Redesigning a nanobody against a Dabb family protein

The starting design was a nanobody modelled against a helical face of a Dabb family protein from Mycobacteriales. All structures and binding outcomes described here were computed, and none was measured in an experiment. Residues are numbered sequentially along each chain, not by an antibody convention.

Target sequence: MIKHVVAFKFRSEISDLDQQYIFAALNSFPDDYPTMRNWTLAPNSSNRDDTMSHAFIVEFDTRADLDAYLTGAAHEKFVQEVWRPAVKTQIIVTLESVGSIADSE

Starting nanobody: QVQLAESGGGLVQPGGSLRLSCSASGGLSGIVLFGWYRQAPGKQRELVASIFLRGGDTTNYADSVKGRFTISRDNVEKRVYLEMNNLKPEDTAVYYCNAIKGGSMYWGQGTQVTVSS

This is the structural model for those sequences.
Amino acid sequence: MIKHVVAFKFRSEISDLDQQYIFAALNSFPDDYPTMRNWTLAPNSSNRDDTMSHAFIVEFDTRADLDAYLTGAAHEKFVQEVWRPAVKTQIIVTLESVGSIADSE
Amino acid sequence: QVQLAESGGGLVQPGGSLRLSCSASGGLSGIVLFGWYRQAPGKQRELVASIFLRGGDTTNYADSVKGRFTISRDNVEKRVYLEMNNLKPEDTAVYYCNAIKGGSMYWGQGTQVTVSS
Repeated sequence: MIKHVVAFKFRSEISDLDQQYIFAALNSFPDDYPTMRNWTLAPNSSNRDDTMSHAFIVEFDTRADLDAYLTGAAHEKFVQEVWRPAVKTQIIVTLESVGSIADSE
Repeated sequence: QVQLAESGGGLVQPGGSLRLSCSASGGLSGIVLFGWYRQAPGKQRELVASIFLRGGDTTNYADSVKGRFTISRDNVEKRVYLEMNNLKPEDTAVYYCNAIKGGSMYWGQGTQVTVSS
């Protein structure tokens, strides 16, 4: 199980309506990418650190499924045309379970 | 690949109404979102209305047009509309249709709307 986490903050000139448009586009990804599981997009509610305003989290069964998403033409076009113009800063973390006791196949 | 075409722009007096139309070359199939953007001279392009085509046609509007503009779709004619009522001089702009399909963003060529007495 691979978890892919992106925390981000929009550029200050991006309107609330444009943000909602981008959220709707992001939330459509699980319908376009059947390998995606447990998609979550949410605001950051931390009182400790507000550097990033939002994050999305998604799971893939294998690294290969994640890599196919990340290197796909549709993903690259979205990043160039929508994401980079809108996002001021982001942190990307890809996680693999190490010694998890919760799940067995 | 989607090609978008707008129509319905023109000159109208303050308080008047216009309906913009946007068609997509393959129909609406696979399109997740439509948005109407506008750009006035010397200003940045801004989103004024959007419709999310999955799960019941959720719509959103900029505060400056809320209550005056209505975005909708027609599945039979395979078009998306922007009904603009009670038009004001500040609504003068080139209006662009935008669509998101498969992660890709597509733009129309734009249609001029001019609100002047």

The binder met the target with all three CDRs and part of its framework. Target Y21 lay among binder L33, L47, S50 and I100, and formed hydrogen bonds with N98 and the backbone of G35. On one side, binder L47 and N60 touched target L17, and binder Y37 hydrogen-bonded to target D18. On the other, binder F52 met target A24, V32 met S28, and R54 formed a salt bridge with D31. Binder M105 reached target V82. Each variant made one change to the best design so far and was compared with it.

G35R put arginine in place of the CDR1 glycine whose backbone bonded to target Y21. Binding was expected to decrease sharply relative to the starting design. No reliable bound arrangement emerged. Glycine has no side chain, and arginine probably took up room that the tyrosine needed.

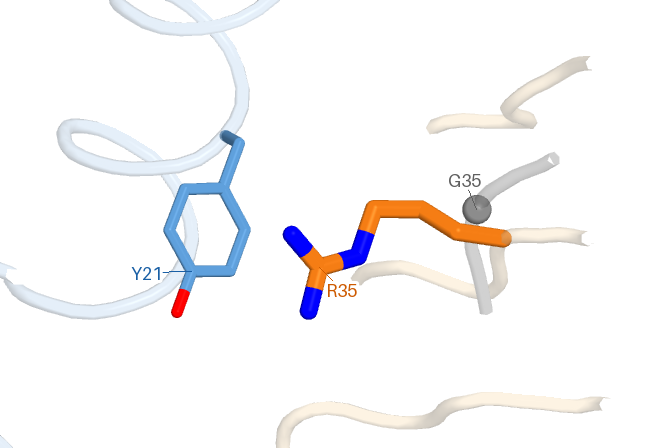
G35R beside target Y21, with the old side chain in gray, the new one in orange and target residues in blue. In every panel, a dashed line is a polar contact in that particular model; only those that persist from model to model count as bonds in the text.

S50D changed a CDR2 serine that lay against target Y21. The predicted outcome was a large loss, and the binder could not be placed with confidence. Burying a carboxylate beside an aromatic ring would cost it favorable interactions with water.

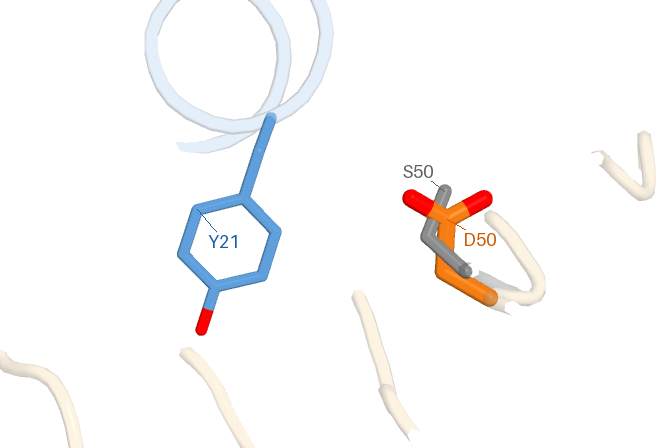
S50D beside target Y21.

S50N replaced the same serine beside target Y21 with a neutral amide. Predicted recognition was much poorer, again without a dependable model of the complex. Charge alone therefore could not explain the aspartate result. Both replacements are larger than serine, which suggested a tight space.

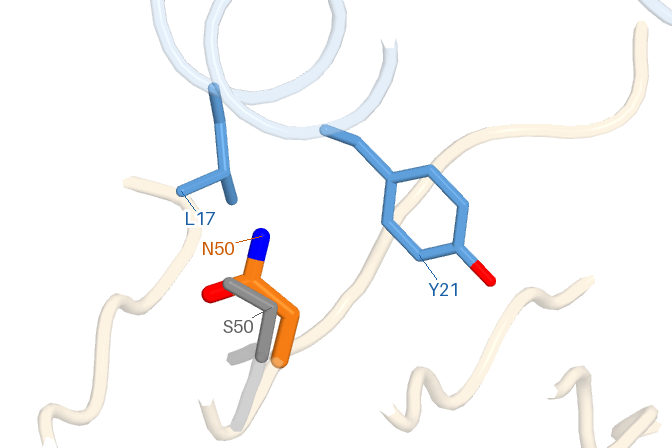
S50N with target L17 and Y21.

R54E reversed the charge of the CDR2 residue paired with target D31. The change was predicted to impair binding, and the binder's placement became uncertain. Glutamate cannot form that salt bridge and would probably be repelled by target D31 and nearby D32.

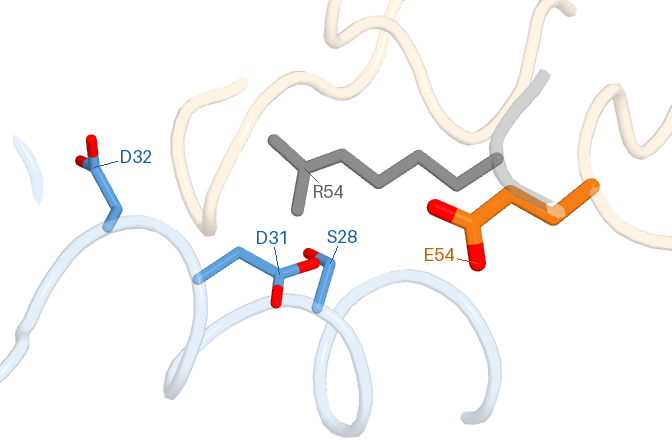
R54E with target S28, D31 and D32.

G35E gave an acidic side chain to the glycine bonded to target Y21. Swapping it in was expected to leave a far weaker binder, and no convincing complex was obtained. With both charges disfavored here, lack of space was the simplest shared explanation.

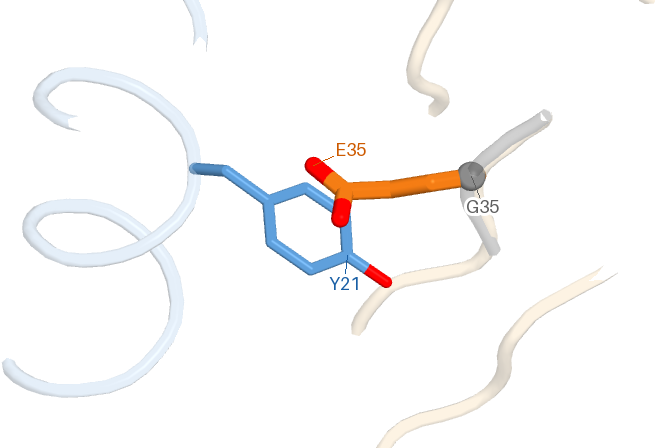
G35E beside target Y21, with the variant laid onto the earlier design's pose.

F34V shrank a CDR1 residue that only grazed target Y21. Binding was expected to increase, and the change was carried forward. Valine made equally marginal contact, so the contacts did not explain the gain. This position usually faces a nanobody's core, and the smaller residue may have adjusted the neighboring backbone.

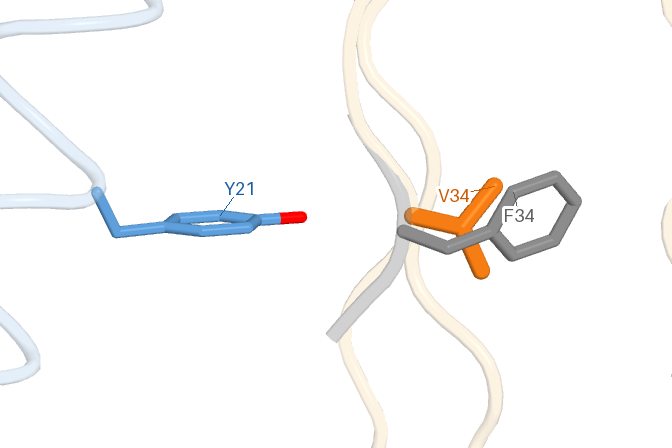
F34V near target Y21.

V32N placed a polar amide where a CDR1 valine rested against target S28. The predicted outcome was a loss relative to the F34V design. Asparagine kept the contact and added a hydrogen bond to S28, but that bond may not have repaid the cost of removing water from the amide.

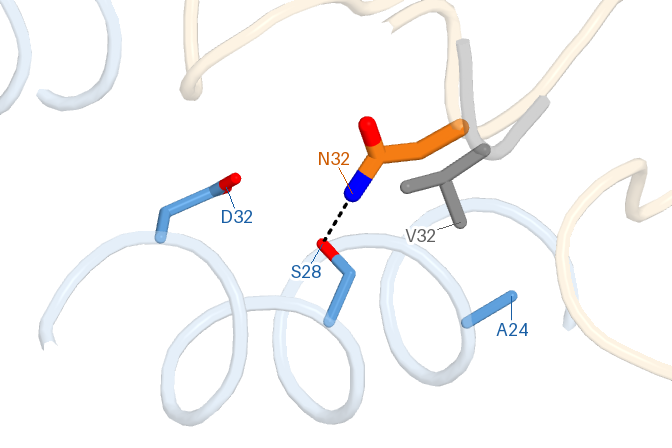
V32N with target A24, S28 and D32.

R54K kept a positive charge in the position that paired with target D31. Predicted recognition was poorer than in the best design so far, although lysine touched D31 and retained the salt bridge. Together with R54E, this suggested that the site favored both the charge of arginine and its broad, flat hydrogen-bonding group.

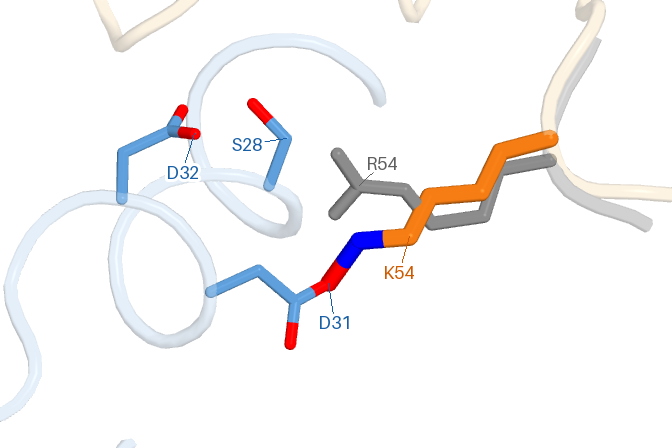
R54K with target S28, D31 and D32.

V32F introduced an aromatic ring in place of the valine against target S28. It was predicted to impair binding severely, and the binder had no well-defined position on the target. The ring was probably too large. Valine seemed to suit this spot by being both compact and nonpolar.

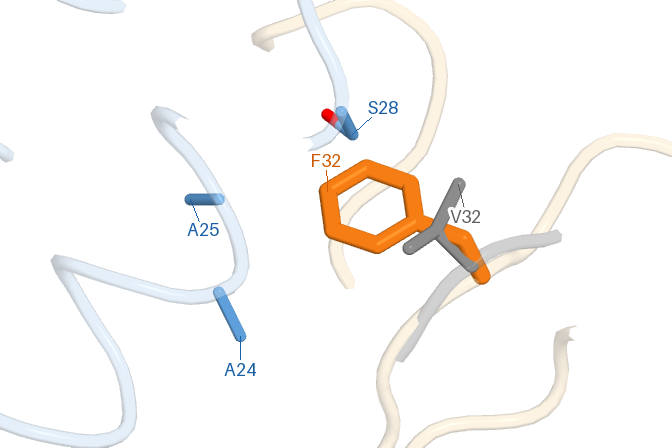
V32F with target A24, A25 and S28.

L33I moved the branch point of a CDR1 side chain that touched target Y21, A24 and A25. The swap was expected to leave an about equally good binder, and it was not kept. Isoleucine still met Y21 and A24 but lost A25, a contact that apparently mattered little.

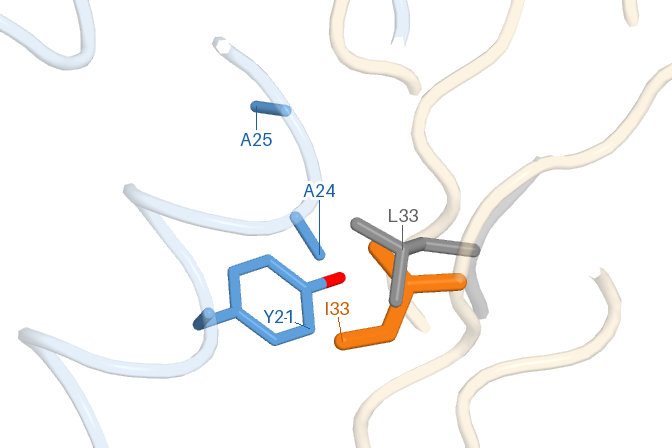
L33I with target Y21, A24 and A25.

L33A cut the same leucine, lying against target Y21, A24 and A25, back to a methyl group. Binding was expected to increase greatly, and the change joined F34V in the best design so far. Alanine retained only the Y21 contact, while binder F52 gained contacts with target Q20 and Y21, and binder I100 with target A24. Leucine and the equally bulky isoleucine may have held the helix away, whereas alanine let the surrounding residues settle against it.

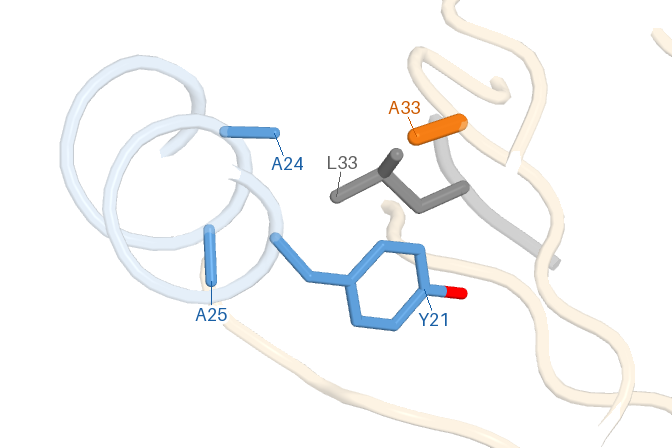
L33A with target Y21, A24 and A25.

M105F changed a CDR3 methionine that now touched target Y21 and V82 and made a backbone hydrogen bond to target K77. The predicted outcome was essentially no change, and methionine stayed. Phenylalanine preserved all these interactions, so the position seemed to have room for a ring without profiting from it.

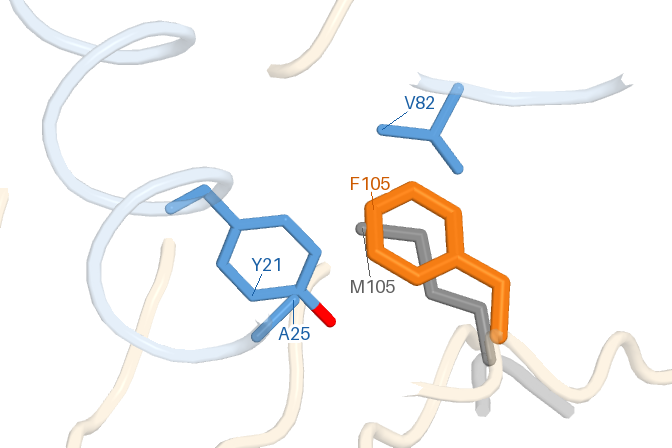
M105F with target Y21, A25 and V82.

F52L reduced the CDR2 side chain lying against target Q20, Y21 and A24. Predicted recognition was improved, and the change was kept alongside L33A and F34V. Leucine merely brushed A24, and the backbone bond from binder M105 to target K77 disappeared. These losses did not explain the improvement, though less bulk may again have eased the fit. The result also cautioned against crediting the L33A gain to the extra contacts of F52.

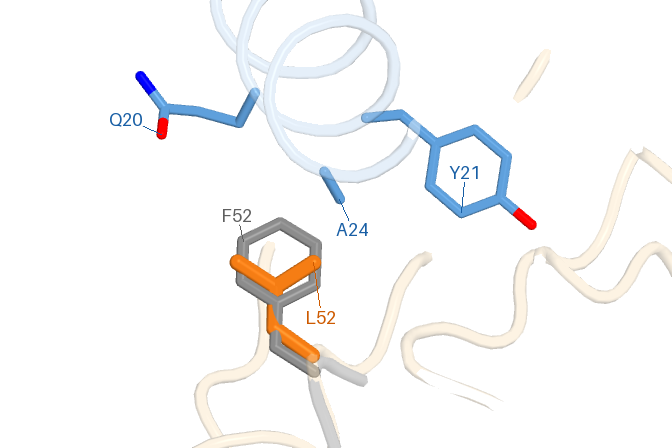
F52L with target Q20, Y21 and A24.

M105Q substituted a polar side chain of similar length for the methionine touching target Y21 and V82. It was predicted to have no appreciable effect on binding and was not adopted. Glutamine made only glancing contact with target Y21, K77 and V82. Close nonpolar contact from this position thus appeared dispensable.

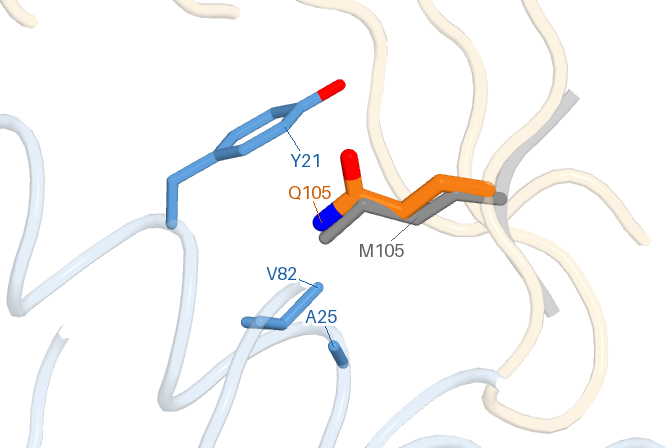
M105Q with target Y21, A25 and V82.

G102R added a long, basic side chain to a CDR3 glycine that lightly touched target S28, F29, D32 and A74. The swap was expected to leave a weaker binder. Arginine nevertheless contacted D32 and formed a salt bridge with it, and binder R54 gained a hydrogen bond to the backbone of target N27. The new contacts did not account for the loss, but the loop may have needed the flexibility of glycine.

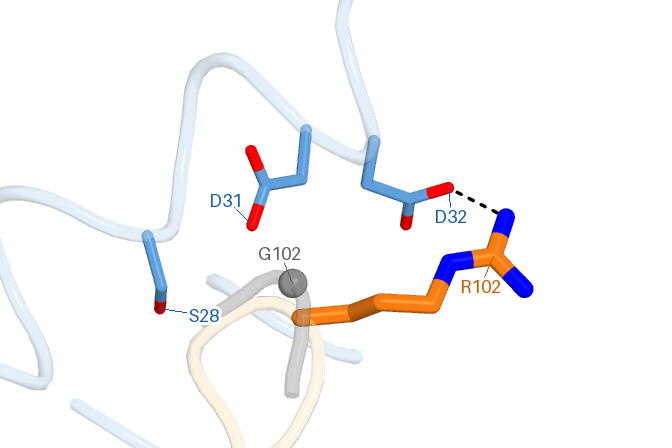
G102R with target S28, D31 and D32.

I100R put a charge in place of the CDR3 isoleucine that covered target Y21, A24 and A25. Binding was expected to decrease sharply. Arginine kept Y21 and A25 but lost A24. The backbone hydrogen bond to target S28 shifted from binder G103 to G102, and binder M105 lost contact with Y21. A long, charged side chain probably suited this largely nonpolar patch poorly and disturbed the loop around it.

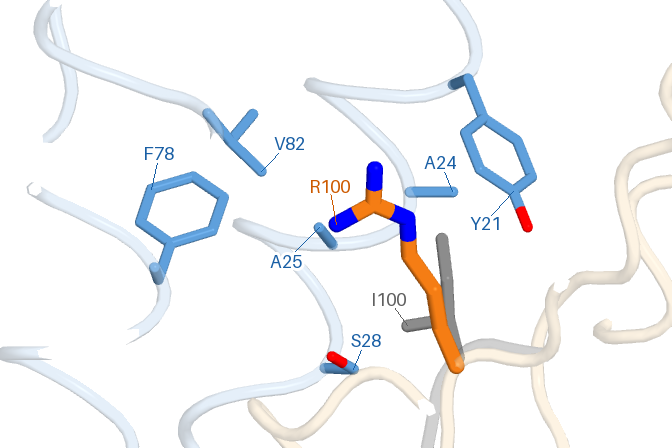
I100R with target Y21, A24, A25, S28, F78 and V82.

G102T placed a small polar residue at the glycine that skimmed target S28, F29, D32 and A74. The predicted outcome was a loss. Threonine touched D32 and hydrogen-bonded to it. Elsewhere, binder R54 bonded to the backbone of target N27, binder S104 touched target K77, and the M105 backbone bond to K77 returned. Two quite different side chains had now added interactions while lowering predicted binding, consistent with a loop shape that favored glycine.

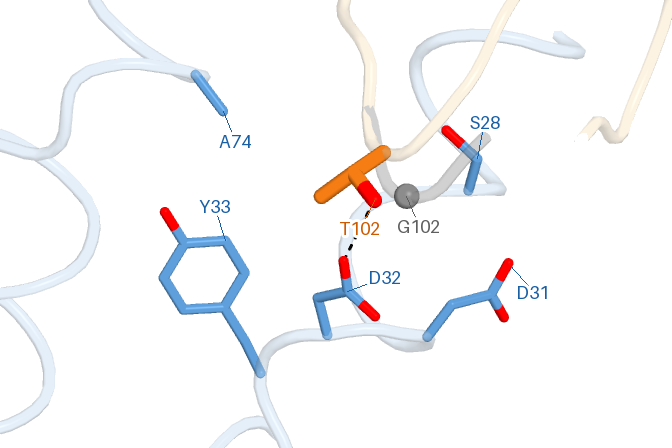
G102T with target S28, D31, D32, Y33 and A74.

T58K changed a CDR2 threonine that had no persistent contact with the target. Predicted recognition was about equal to that of the best design so far, and threonine was retained. Lysine also stayed clear of the target, which probably explained why its charge made little difference.

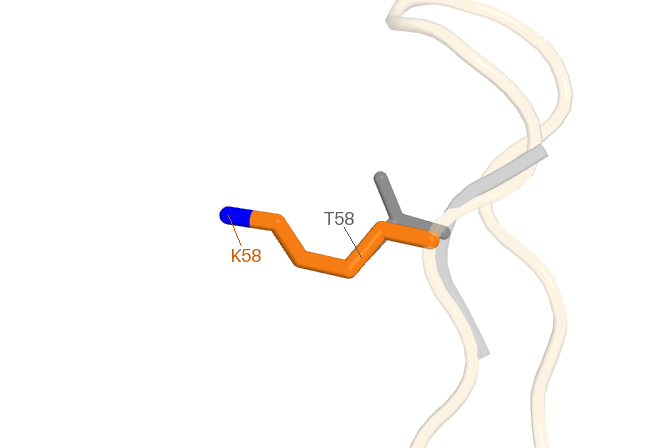
T58K, with no target residue close enough to be drawn.

N98F replaced a CDR3 asparagine that lay against target Y21 and hydrogen-bonded to it through both side chain and backbone. It was predicted to impair binding severely, and no trustworthy bound structure resulted. Phenylalanine cannot make the side-chain bond and probably crowded the tyrosine as well.

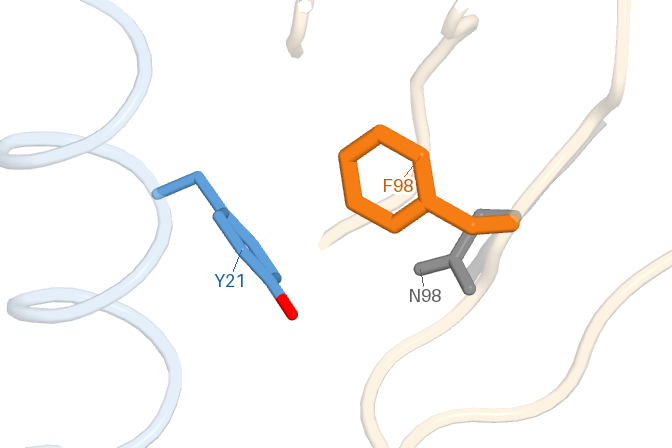
N98F beside target Y21.

The best design overall carried L33A, F34V and F52L, each a move to a smaller nonpolar side chain. It was predicted to bind far better than the starting design, and its interface was modelled with confidence.

Final nanobody: QVQLAESGGGLVQPGGSLRLSCSASGGLSGIVAVGWYRQAPGKQRELVASILLRGGDTTNYADSVKGRFTISRDNVEKRVYLEMNNLKPEDTAVYYCNAIKGGSMYWGQGTQVTVSS

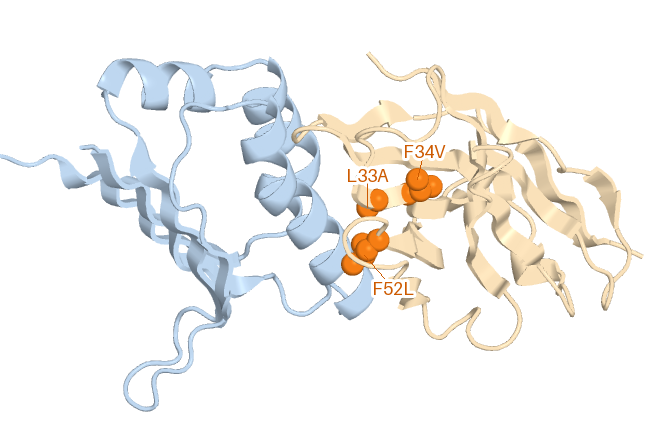
The whole final complex, with the target in pale blue, the binder in pale orange and the side chains that differ from the start as orange spheres.

For this target, the predictions favor a close-fitting pocket around Y21. In the final design, binder A33, Y37, L47, S50, I100 and M105 surrounded that tyrosine, while N98 and the G35 backbone supplied hydrogen bonds. The preferred residues were glycine at 35, serine at 50 and asparagine at 98, with alanine at 33, valine at 34 and leucine at 52 as compact neighbors. Farther along the target, the predictions favor nonpolar I100 over A24 and A25, compact V32 against S28, and arginine at 54 opposite D31. Glycine was preferred at binder position 102, next to the G103 backbone that bonded to target S28, while positions 58 and 105 tolerated the replacements tried.

The predictions disfavor added bulk at binder positions 32, 35, 50 and 98, and charge in the pocket around target Y21. They also argue against adding a hydrogen bond or salt bridge for its own sake, since those gained at positions 32 and 102 all came with weaker predicted binding.